Student: The target is a Flavodoxin-like domain-containing protein.
Target sequence: MKTLVVFYSRSGNTKKIAEDISNKMKCDIEEIIDTKSRKGIIGWLRSGSDARARRLTEIQKVKYDPNKYDLIVIGTPVWAGLMAPAVRTYINQNKNNFKNVAFFCTCGNSPGDIKTFADMEDYIGITPLSKLSITTKELKTNYEDKIKSFIKGLK
Starting nanobody, numbered straight along the chain: QVQLVESGGGLVQAGGSLRLSCAASGSISSINIMGWYRQAPGKQRELVAVISNRGRTDYADSVEGRSTISSDNAKNTVYLQLSSLKPEDTAVYYCNAVRVLNFEAGIIRSYWGQGTQVTVSS

Folding the sequences together gives this model.
């Protein structure tokens, strides 16, 4: 399947996982850029509030058209148990352009990842082929087997 | 279980300064962030400035360079010094206290004061 990895990352954690996935799959990758500042204490408070309220945000125009891909792999940090506003906005703008999807997230703990994947599936209206959750602890230690299992689930 | 009482609001000429105070009482030992929001007529409430329990500060772009947030832990009081005031700073200013229940999940509990009016005349 022709694949695009698309993701939003505030701190670089989700980006690291997105890059590892795209390198293993040898596929295209795109970062969703949120134009609203998410830095600092105020950024953290706003991020939590916006995600909790399921708000959209403003994102930069994306380079790749998801309609040209068979599989879109969508990555988000978990904010307040939900997807980041930038990811919600990307899905909203491209709802009719997805064929197959898979999800990954970076999170502090479960069940935040479970709720986030449910939020994404409900919003996009497509059952994902595979799901990957990487915790903060796993980011610092080892997540290679989890990525391999995730990619195997795409076949 | 947290009470916040604002003071120091009022009428001030453009270019002037004002210091807002927020006295906290009750179950305050677990408060992680204190700060100020404001709400102008017909607008949504917006963040102005925050200070953490470790003394770190952060400011909204609209007031950066014109405001200073500080704390006096002996008095359980947080101050917002506003300077170079403009008519667009006219708003009700609210003190806010935040208890972080789960940092990684972004789960918080907020407490609010009643608000103090700041009016900047041109």
């Amino acid at each position: 399947m022709k694949t695009l990895v698309v993701f939003y990352s505030r701190s670089g954690n989700t980006k690291k996982i997105a890059e590892d996935i795209s390198n293993k799959m040898k596929c295209d990758i795109e970062e969703i850029i949120d134009t609203k500042s998410r830095k600092g204490i105020i950024g953290w408070l706003r991020s939590g509030s916006d995600a909790r309220a399921r708000r959209l945000t403003e994102i930069q125009k994306v380079k790749y058209d998801p309609n040209k891909y068979d599989l879109i792999v969508i990555g988000t940090p978990v904010w307040a148990g939900l997807m980041a506003p930038a990811v919600r906005t990307y899905i909203n703008q491209n709802k009719n352009n997805f064929k197959n999807v898979a999800f990954f997230c970076t999170c502090g703990n479960s069940p935040g990842d479970i709720k986030t994947f449910a939020d994404m599936e409900d919003y996009i209206g497509i059952t994902p082929l595979s799901k990957l959750s990487i915790t903060t602890k796993e980011l610092k230690t080892n997540y290679e087997d989890k990525i391999k299992s995730f990619i195997k689930g795409l076949k | 279980q947290v009470q916040l009482v604002e003071s120091g609001g009022g009428l001030v000429q453009a270019g002037g300064s004002l210091r807002l105070s927020c006295a906290a009482s009750g179950s305050i030992s677990s408060i992680n962030i204190m700060g100020w929001y404001r709400q102008a007529p017909g607008k949504q409430r917006e963040l102005v400035a925050v200070i953490s329990n470790r003394g770190r500060t952060d400011y909204a772009d609209s007031v950066e360079g014109r405001s200073t947030i500080s704390s006096d832990n002996a008095k359980n009081t947080v101050y917002l010094q506003l300077s170079s005031l403009k008519p667009e700073d006219t708003a009700v200013y609210y003190c806010n206290a935040v208890r972080v229940l789960n940092f990684e999940a972004g789960i918080i509990r907020s407490y609010w004061g009643q608000g103090t009016q700041v009016t900047v005349s041109s």
Every structure here, and every change in binding, is a computer model's prediction and not a laboratory observation. The first design is E104R. In the starting binder, E104 sits in CDR3 and rests against the target's G108. Would you keep the E104R variant or drop it?

Tutor: Either way; predicted binding doesn't shift, so the starting binder remains the reference. R104 makes only light contact, spread over the target's S11, N13, V78, G108 and T136. This spot probably doesn't depend on a negative charge.

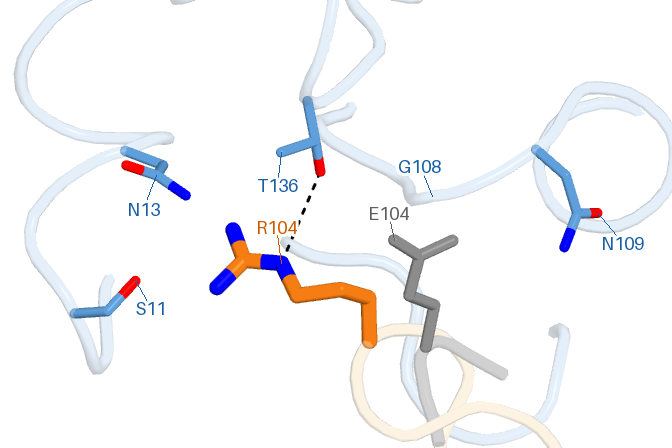
Close-up of E104R, with the old side chain in gray, the new one in orange and target residues S11, N13, G108, N109 and T136 in blue. Dashes in these pictures mark polar contacts in a single prediction; the discussion ignores those that don't recur across predictions.

Student: The next design combines V50I, F103I and E104R. V50, in CDR2, sits against the target's I41 and I42; F103, in CDR3, lies against W44; E104 rests on G108. True or false: together, these substitutions would cost the binder some of its predicted binding.

Tutor: True, and the predicted loss is large. The reference stands. The model can't settle on a reliable placement for this variant, so there are no new contacts to read. E104R alone was neutral, which points suspicion at V50I, F103I or the combination, but nothing here separates them.

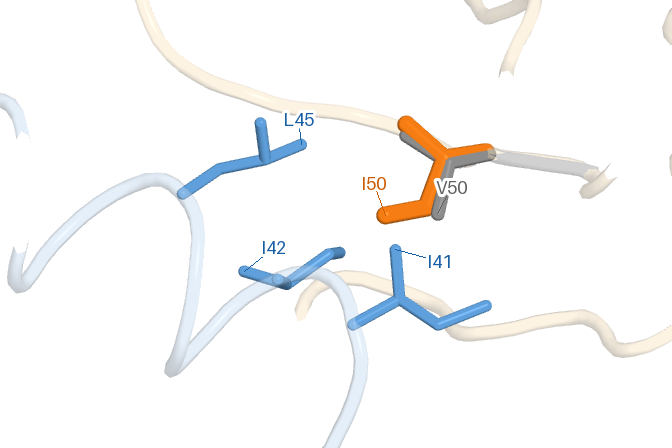
Close-up of V50I, the variant laid onto the earlier design's pose, with target residues I41, I42 and L45.

Student: Now V50I, S52M and N102V together. V50 touches I41 and I42 as before, S52 in CDR2 only grazes I41, and N102 in CDR3 has no lasting contact with the target. Assume all three are introduced. Is binding predicted to drop?

Tutor: Yes, predicted to drop, and by a lot; the reference is unchanged. Again the model gives no trustworthy placement, so the contacts can't explain the loss. One possibility is that the added bulk at 50 and 52 crowds CDR2, but the three substitutions were never separated.

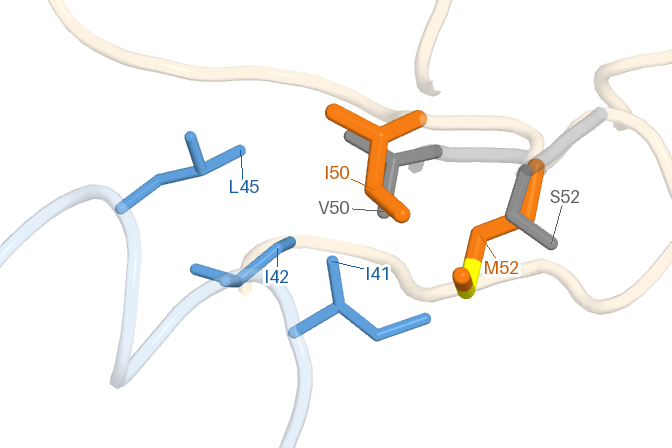
Close-up of V50I and S52M, with target residues I41, I42 and L45.

Student: Next, I33M, D58L and I108N. I33, in CDR1, nestles against the target's I41 and L45. D58, in CDR2, uses its side chain to hydrogen-bond the backbone of I41 and I42, and also touches both residues. I108, in CDR3, lies against W44. Does this trio make the binder stickier to the target?

Tutor: No, far less sticky, by prediction, and the reference holds. No dependable pose comes out of the model here either. A plausible contributor is D58L, because leucine's side chain cannot form hydrogen bonds. I108N also puts a polar group where a greasy one met W44, so the blame can't be assigned.

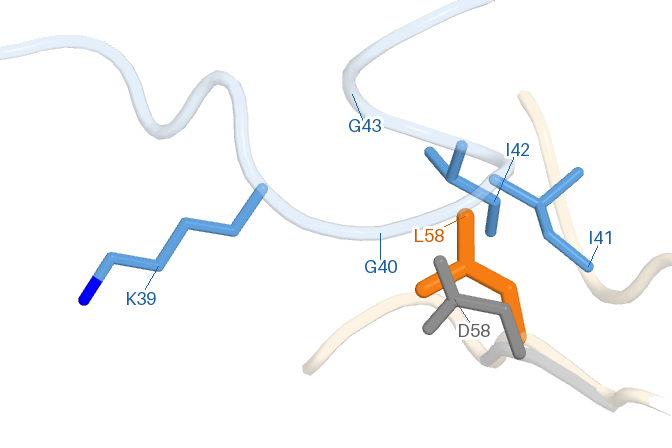
Close-up of D58L, the variant laid onto the earlier design's pose, with target residues K39, G40, I41, I42 and G43.

Student: The next design carries F103N, E104R and A105G, all in CDR3. F103 lies against W44, E104 against G108, and A105 pairs with the target's A80 through a backbone-to-backbone hydrogen bond. Would you keep this variant or drop it?

Tutor: Either way; binding is predicted to stay about where it was, and the reference doesn't change. N103 now only brushes W44, R104 settles against G108 and T136, and G105 keeps the bond to A80. That bond needs no side chain, which may be why glycine is tolerated at 105.

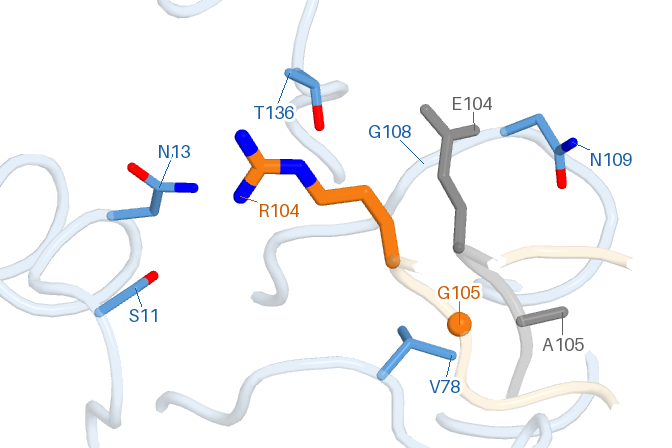
Close-up of E104R and A105G, with target residues S11, N13, V78, G108, N109 and T136.

Student: Here is a pair, I33F and D58Y. I33 sits against I41 and L45, while D58's side chain holds the backbone of I41 and I42. True or false: the pair would cost the binder some of its predicted binding.

Tutor: True; a large loss is predicted, and the reference stays put. The model can't place the variant confidently. Both new side chains are bulky aromatic rings, so crowding is a fair guess, though the design doesn't say which substitution matters more.

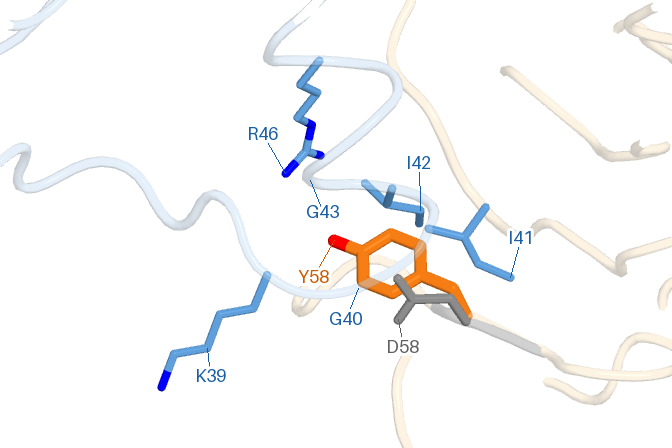
Close-up of D58Y, the variant laid onto the earlier design's pose, with target residues K39, G40, I41, I42, G43 and R46.

Student: A single substitution now: Y59E. Y59, in CDR2, makes only slight contact with the target's I42. Assume Y59E is introduced. Is binding predicted to drop?

Tutor: No, it's predicted to stay level, and the reference is kept. E59 makes the same slight contact with I42. The position seems to lie at the edge of the interface, where even a new negative charge matters little.

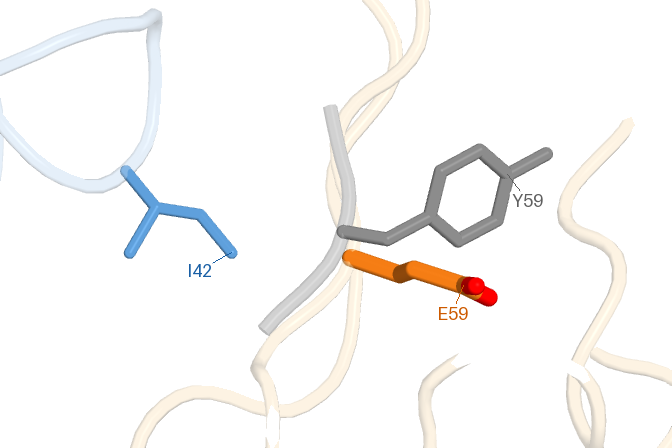
Close-up of Y59E, with target residue I42.

Student: Next, A105D. A105 offers little side chain; its listed contact is the backbone hydrogen bond with A80. Does A105D make this binder stickier to the target?

Tutor: Yes, stickier, by prediction, so the binder with D105 becomes the reference. The backbone bond to A80 survives, and the aspartate side chain adds a hydrogen bond to the backbone of the target's G108. The neighboring I107 also comes to rest on A80. The extra hydrogen bond is the likely source of the gain.

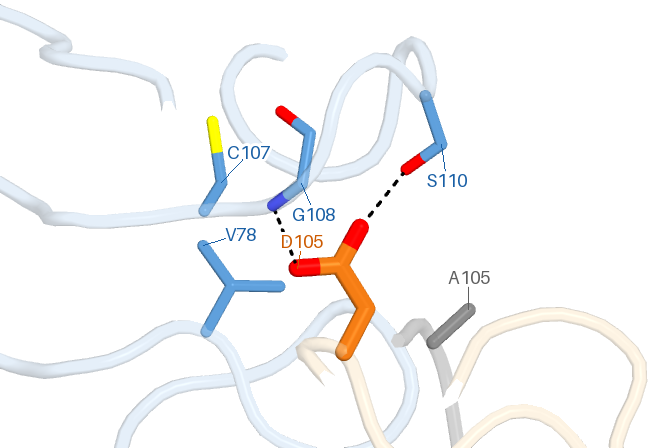
Close-up of A105D, with target residues V78, C107, G108 and S110.

Student: Working from that reference, the next design has Y59Q, F103M and D105P. Y59 grazes I42, F103 lies against W44, and D105 has the A80 and G108 hydrogen bonds you just described. Would you keep this variant or drop it?

Tutor: Keep it; binding is predicted to improve, and all three substitutions enter the reference. Q59 still only grazes I42. M103 hydrogen-bonds W44 through its backbone. P105 keeps the backbone bond to A80 and lies against W44, S47 and W79, while E104 now touches C107 and hydrogen-bonds the backbone of G108 with its side chain. I108 loses its contact with R52. The proline's nonpolar contact with the two tryptophans may help, but the three changes arrived together.

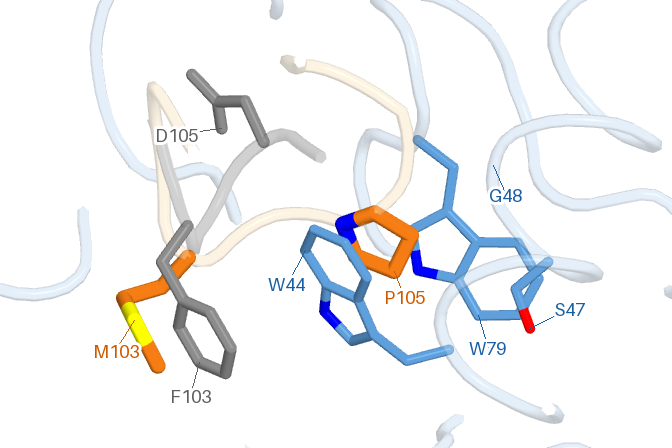
Close-up of D105P and F103M, the old binder laid onto the new pose, with target residues W44, S47, G48 and W79.

Student: Against this new reference: I33P, D58Y and N102G. I33 touches I41 and L45; D58's side chain hydrogen-bonds the backbone of I41 and I42 and touches I42; N102 lightly meets W44, G108 and N109. True or false: this would cost the binder some of its predicted binding.

Tutor: True, and heavily; the reference remains. This time there is a pose, and it has shifted. P33 still reaches I41 and L45, and Y58 still touches I42, but the hydrogen bonds from position 58 are gone. G102 just grazes W44. L47, a framework residue, loses I42 and L45, and V50 loses I41. Losing the D58 bonds probably hurts, though its share can't be isolated.

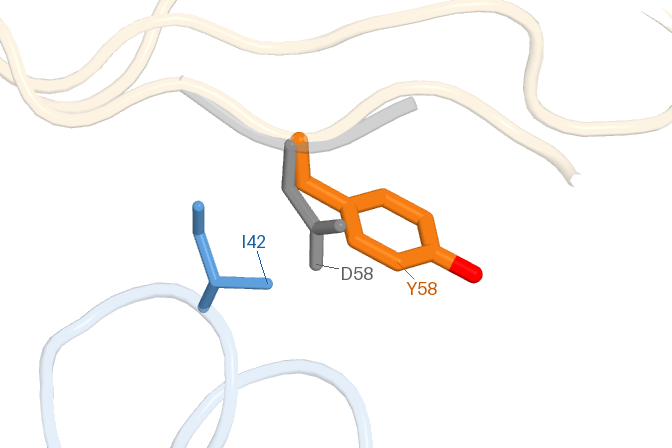
Close-up of D58Y, the old binder laid onto the new pose, with target residue I42.

Student: One substitution in CDR3: G106I. G106 has no side chain to offer, but its backbone hydrogen-bonds the target's R52. Assume G106I is introduced. Is binding predicted to drop?

Tutor: Yes, predicted to drop sharply. The reference keeps G106. I106 touches A80, and the bond to R52 disappears. Other contacts reshuffle: I33 reaches W44, D58 reaches G40 and P105 reaches G48, while L47 loses L45, V50 loses I42 and M103 loses its backbone bond to W44. With P105 already covering W44, S47 and W79, the isoleucine may have no good greasy surface left to occupy.

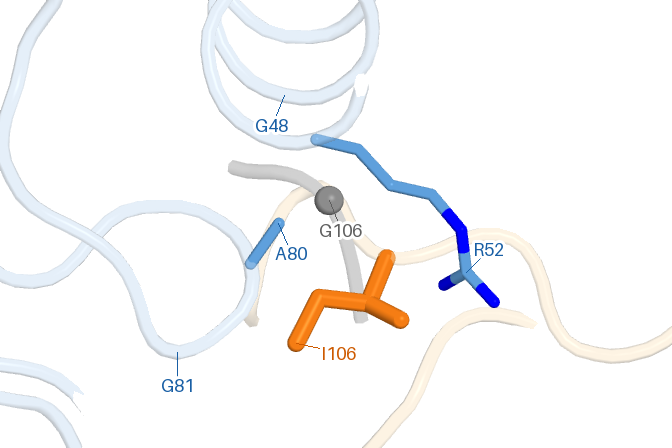
Close-up of G106I, with target residues G48, R52, A80 and G81.

Student: Then P105N with G106S. P105 lies against W44, S47 and W79 and shares the backbone bond with A80; G106's backbone bonds R52. Does this pair make the binder stickier?

Tutor: No, less sticky, by prediction, so the reference is retained. N105 keeps the A80 bond and its side chain hydrogen-bonds the backbone of G108, and S106 keeps the backbone bond to R52. M103 now rests on W44, but E104 loses C107 and its bond to G108, and I107 leaves A80. Swapping proline's nonpolar contacts for a polar side chain looks like a poor trade here, although two substitutions are involved.

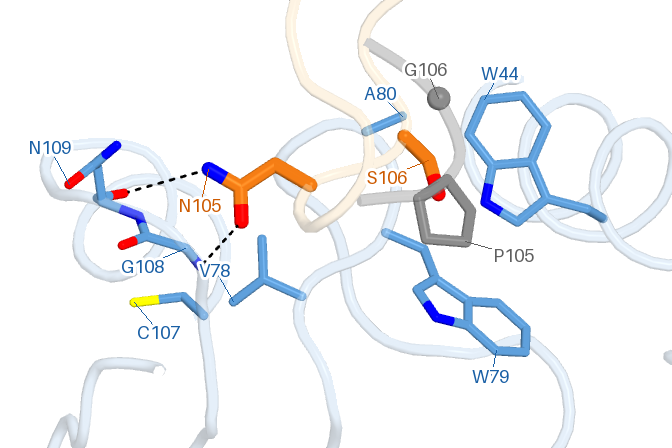
Close-up of P105N and G106S, the old binder laid onto the new pose, with target residues W44, V78, W79, A80, C107, G108 and N109.

Student: What about P105D alone, which restores the earlier aspartate while Q59 and M103 stay? P105 still has its contacts with W44, S47 and W79, plus the A80 bond. Would you keep the P105D variant or drop it?

Tutor: Drop it; predicted binding suffers, and P105 stays in the reference. D105 touches V78 and C107, keeps the A80 bond, and hydrogen-bonds the backbone of G108 and N109 through its side chain. M103 lies on W44 but loses its backbone bond there, V50 loses I42, and E104 loses its bond to G108. The new polar bonds apparently don't repay the lost nonpolar contact. It also shows that, beside G106, proline is predicted to beat aspartate.

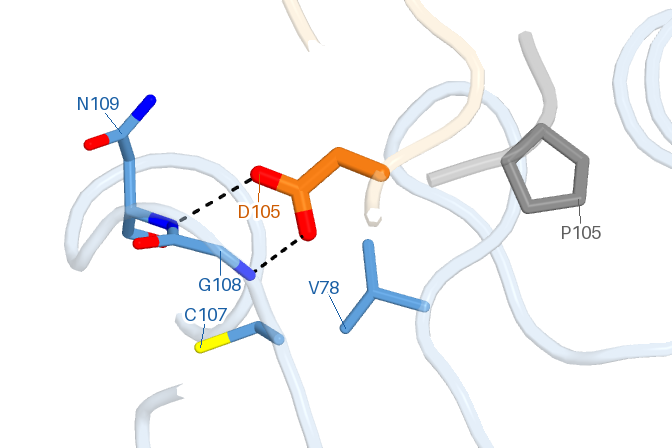
Close-up of P105D, the old binder laid onto the new pose, with target residues V78, C107, G108 and N109.

Student: Back to CDR1 with I33W. I33 sits against I41 and L45. True or false: I33W would cost the binder some of its predicted binding.

Tutor: True; the predicted loss is large, and the reference is unchanged. W33 still meets I41 and L45 and even adds W44, so the contacts don't explain the result. Tryptophan is much larger than isoleucine, and a strained fit is one possibility.

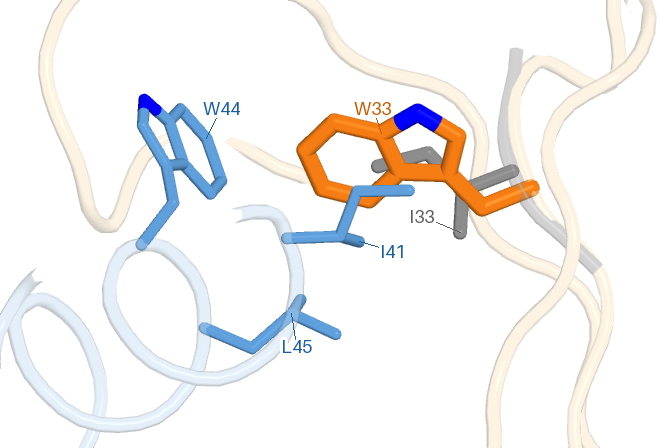
Close-up of I33W, with target residues I41, W44 and L45.

Student: Now P105D and G106I in one design. P105 covers W44, S47 and W79 and bonds A80; G106 bonds R52 through its backbone. Assume both are introduced. Is binding predicted to drop?

Tutor: No, it's predicted to rise, and by a large margin. D105 and I106 both join the reference. D105 touches V78 and C107, keeps the A80 bond, and hydrogen-bonds the backbone of G108 with its side chain. I106 now lies against W44, S47, G48 and W79, and M103 rests on W44, while E104 gives up its bond to G108. Each substitution alone was predicted to hurt. Together they appear to divide the work: isoleucine takes over the greasy patch proline had covered, freeing position 105 for a polar role.

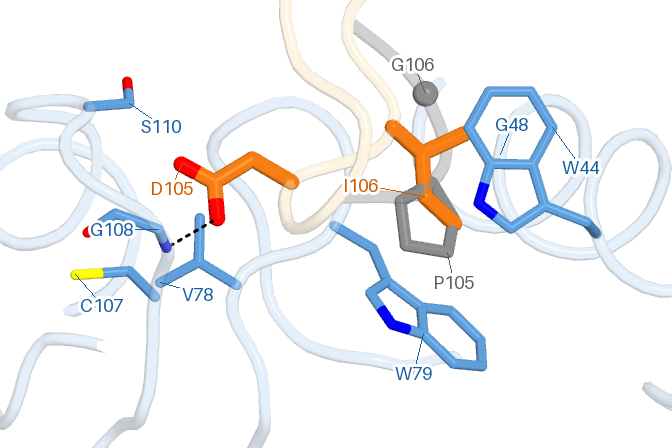
Close-up of P105D and G106I, the old binder laid onto the new pose, with target residues W44, G48, V78, W79, C107, G108 and S110.

Student: With that as the reference, take V98A. V98, at the start of CDR3, has only a faint contact with the target's L45. Does V98A make this binder stickier?

Tutor: No, about equally sticky, by prediction, and the reference keeps V98. A98 has no lasting contact with the target. So little was touching there that trimming the side chain probably gives up almost nothing.

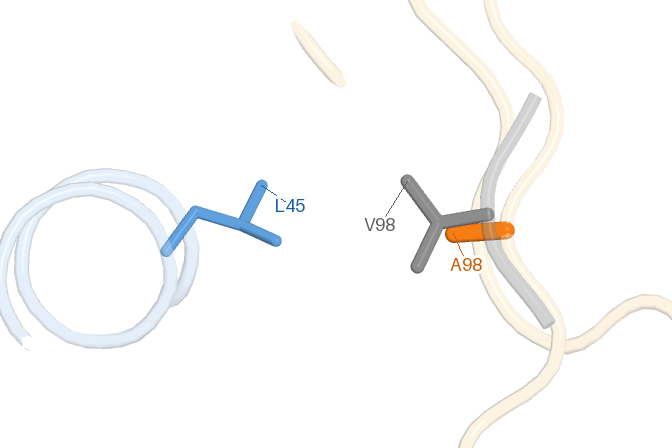
Close-up of V98A, with target residue L45.

Student: And V50I with D105T? V50 sits against I41 and I42. D105 touches V78 and C107, bonds A80 through its backbone, and bonds the backbone of G108 through its side chain. Would you keep this variant or drop it?

Tutor: Drop it; binding is predicted to suffer, and the reference stands. I50 keeps I41 and I42. T105 keeps V78, C107 and the A80 bond but loses the side-chain bond to G108. D58 also loses its bonds to I41 and I42, and E104 moves from G108 to T136. The lost hydrogen bonds are the likeliest reason, though the two substitutions can't be told apart.

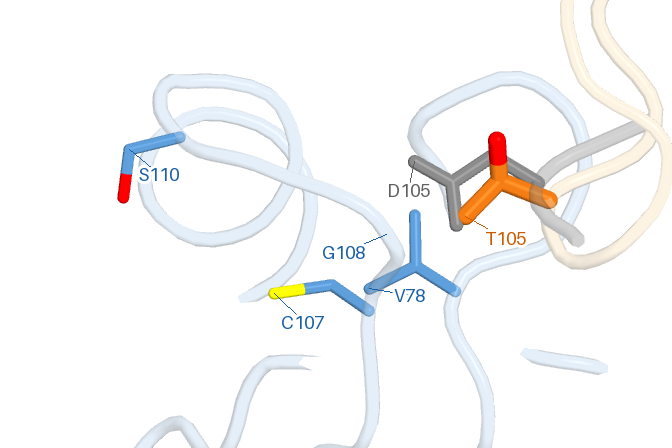
Close-up of D105T, with target residues V78, C107, G108 and S110.

Student: So which design finishes as the best?

Tutor: The one that brought in D105 and I106 together. It differs from the starting binder by Y59Q, F103M, A105D and G106I, and its predicted binding is far better than the start's.
Final sequence: QVQLVESGGGLVQAGGSLRLSCAASGSISSINIMGWYRQAPGKQRELVAVISNRGRTDQADSVEGRSTISSDNAKNTVYLQLSSLKPEDTAVYYCNAVRVLNMEDIIIRSYWGQGTQVTVSS

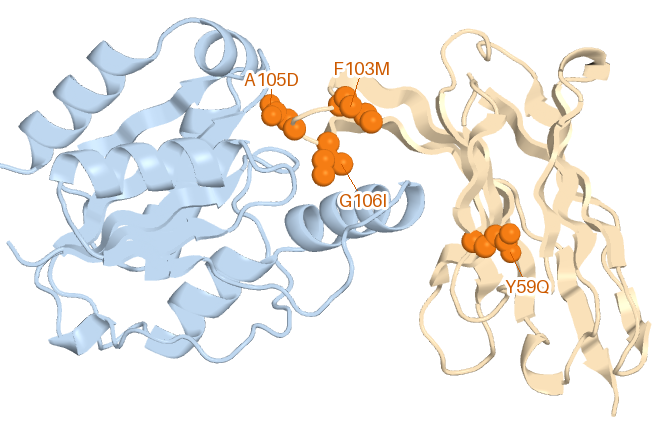
The whole final complex, target in pale blue and binder in pale orange, with the side chains that differ from the start shown as orange spheres.

Student: What does this target want from a binder, then?

Tutor: The predictions favor a greasy base with a few well-placed polar contacts. On the binder, I33, L47 and V50 cover the target's I41, I42 and L45. Keep isoleucine at 33: tryptophan alone is predicted to be very costly, and designs with methionine, phenylalanine or proline there also fell far behind, though alongside other changes. Valine at 50 is the safer choice, since every design with V50I lost ground, always in company.

Keep D58, whose side chain holds the backbone of I41 and I42. Leucine and tyrosine there appeared only in designs with large predicted losses, but I33 changed each time too.

The CDR3 tip offers the most to gain. Position 106 wants a nonpolar side chain against W44, S47, G48 and W79, provided 105 is aspartate, able to hydrogen-bond the backbone of G108. Treat the two as a unit: isoleucine beside P105 is predicted to be poor, and so is aspartate beside G106 once M103 and Q59 are in place. Position 103 faces W44; methionine belongs to the best design, but its own share is unknown.

Positions 59, 98 and 104 tolerate some change, so they are unlikely places to find much binding. Avoid bulk at 33, avoid giving up D58's hydrogen bonds, and avoid judging 105 or 106 without its neighbor.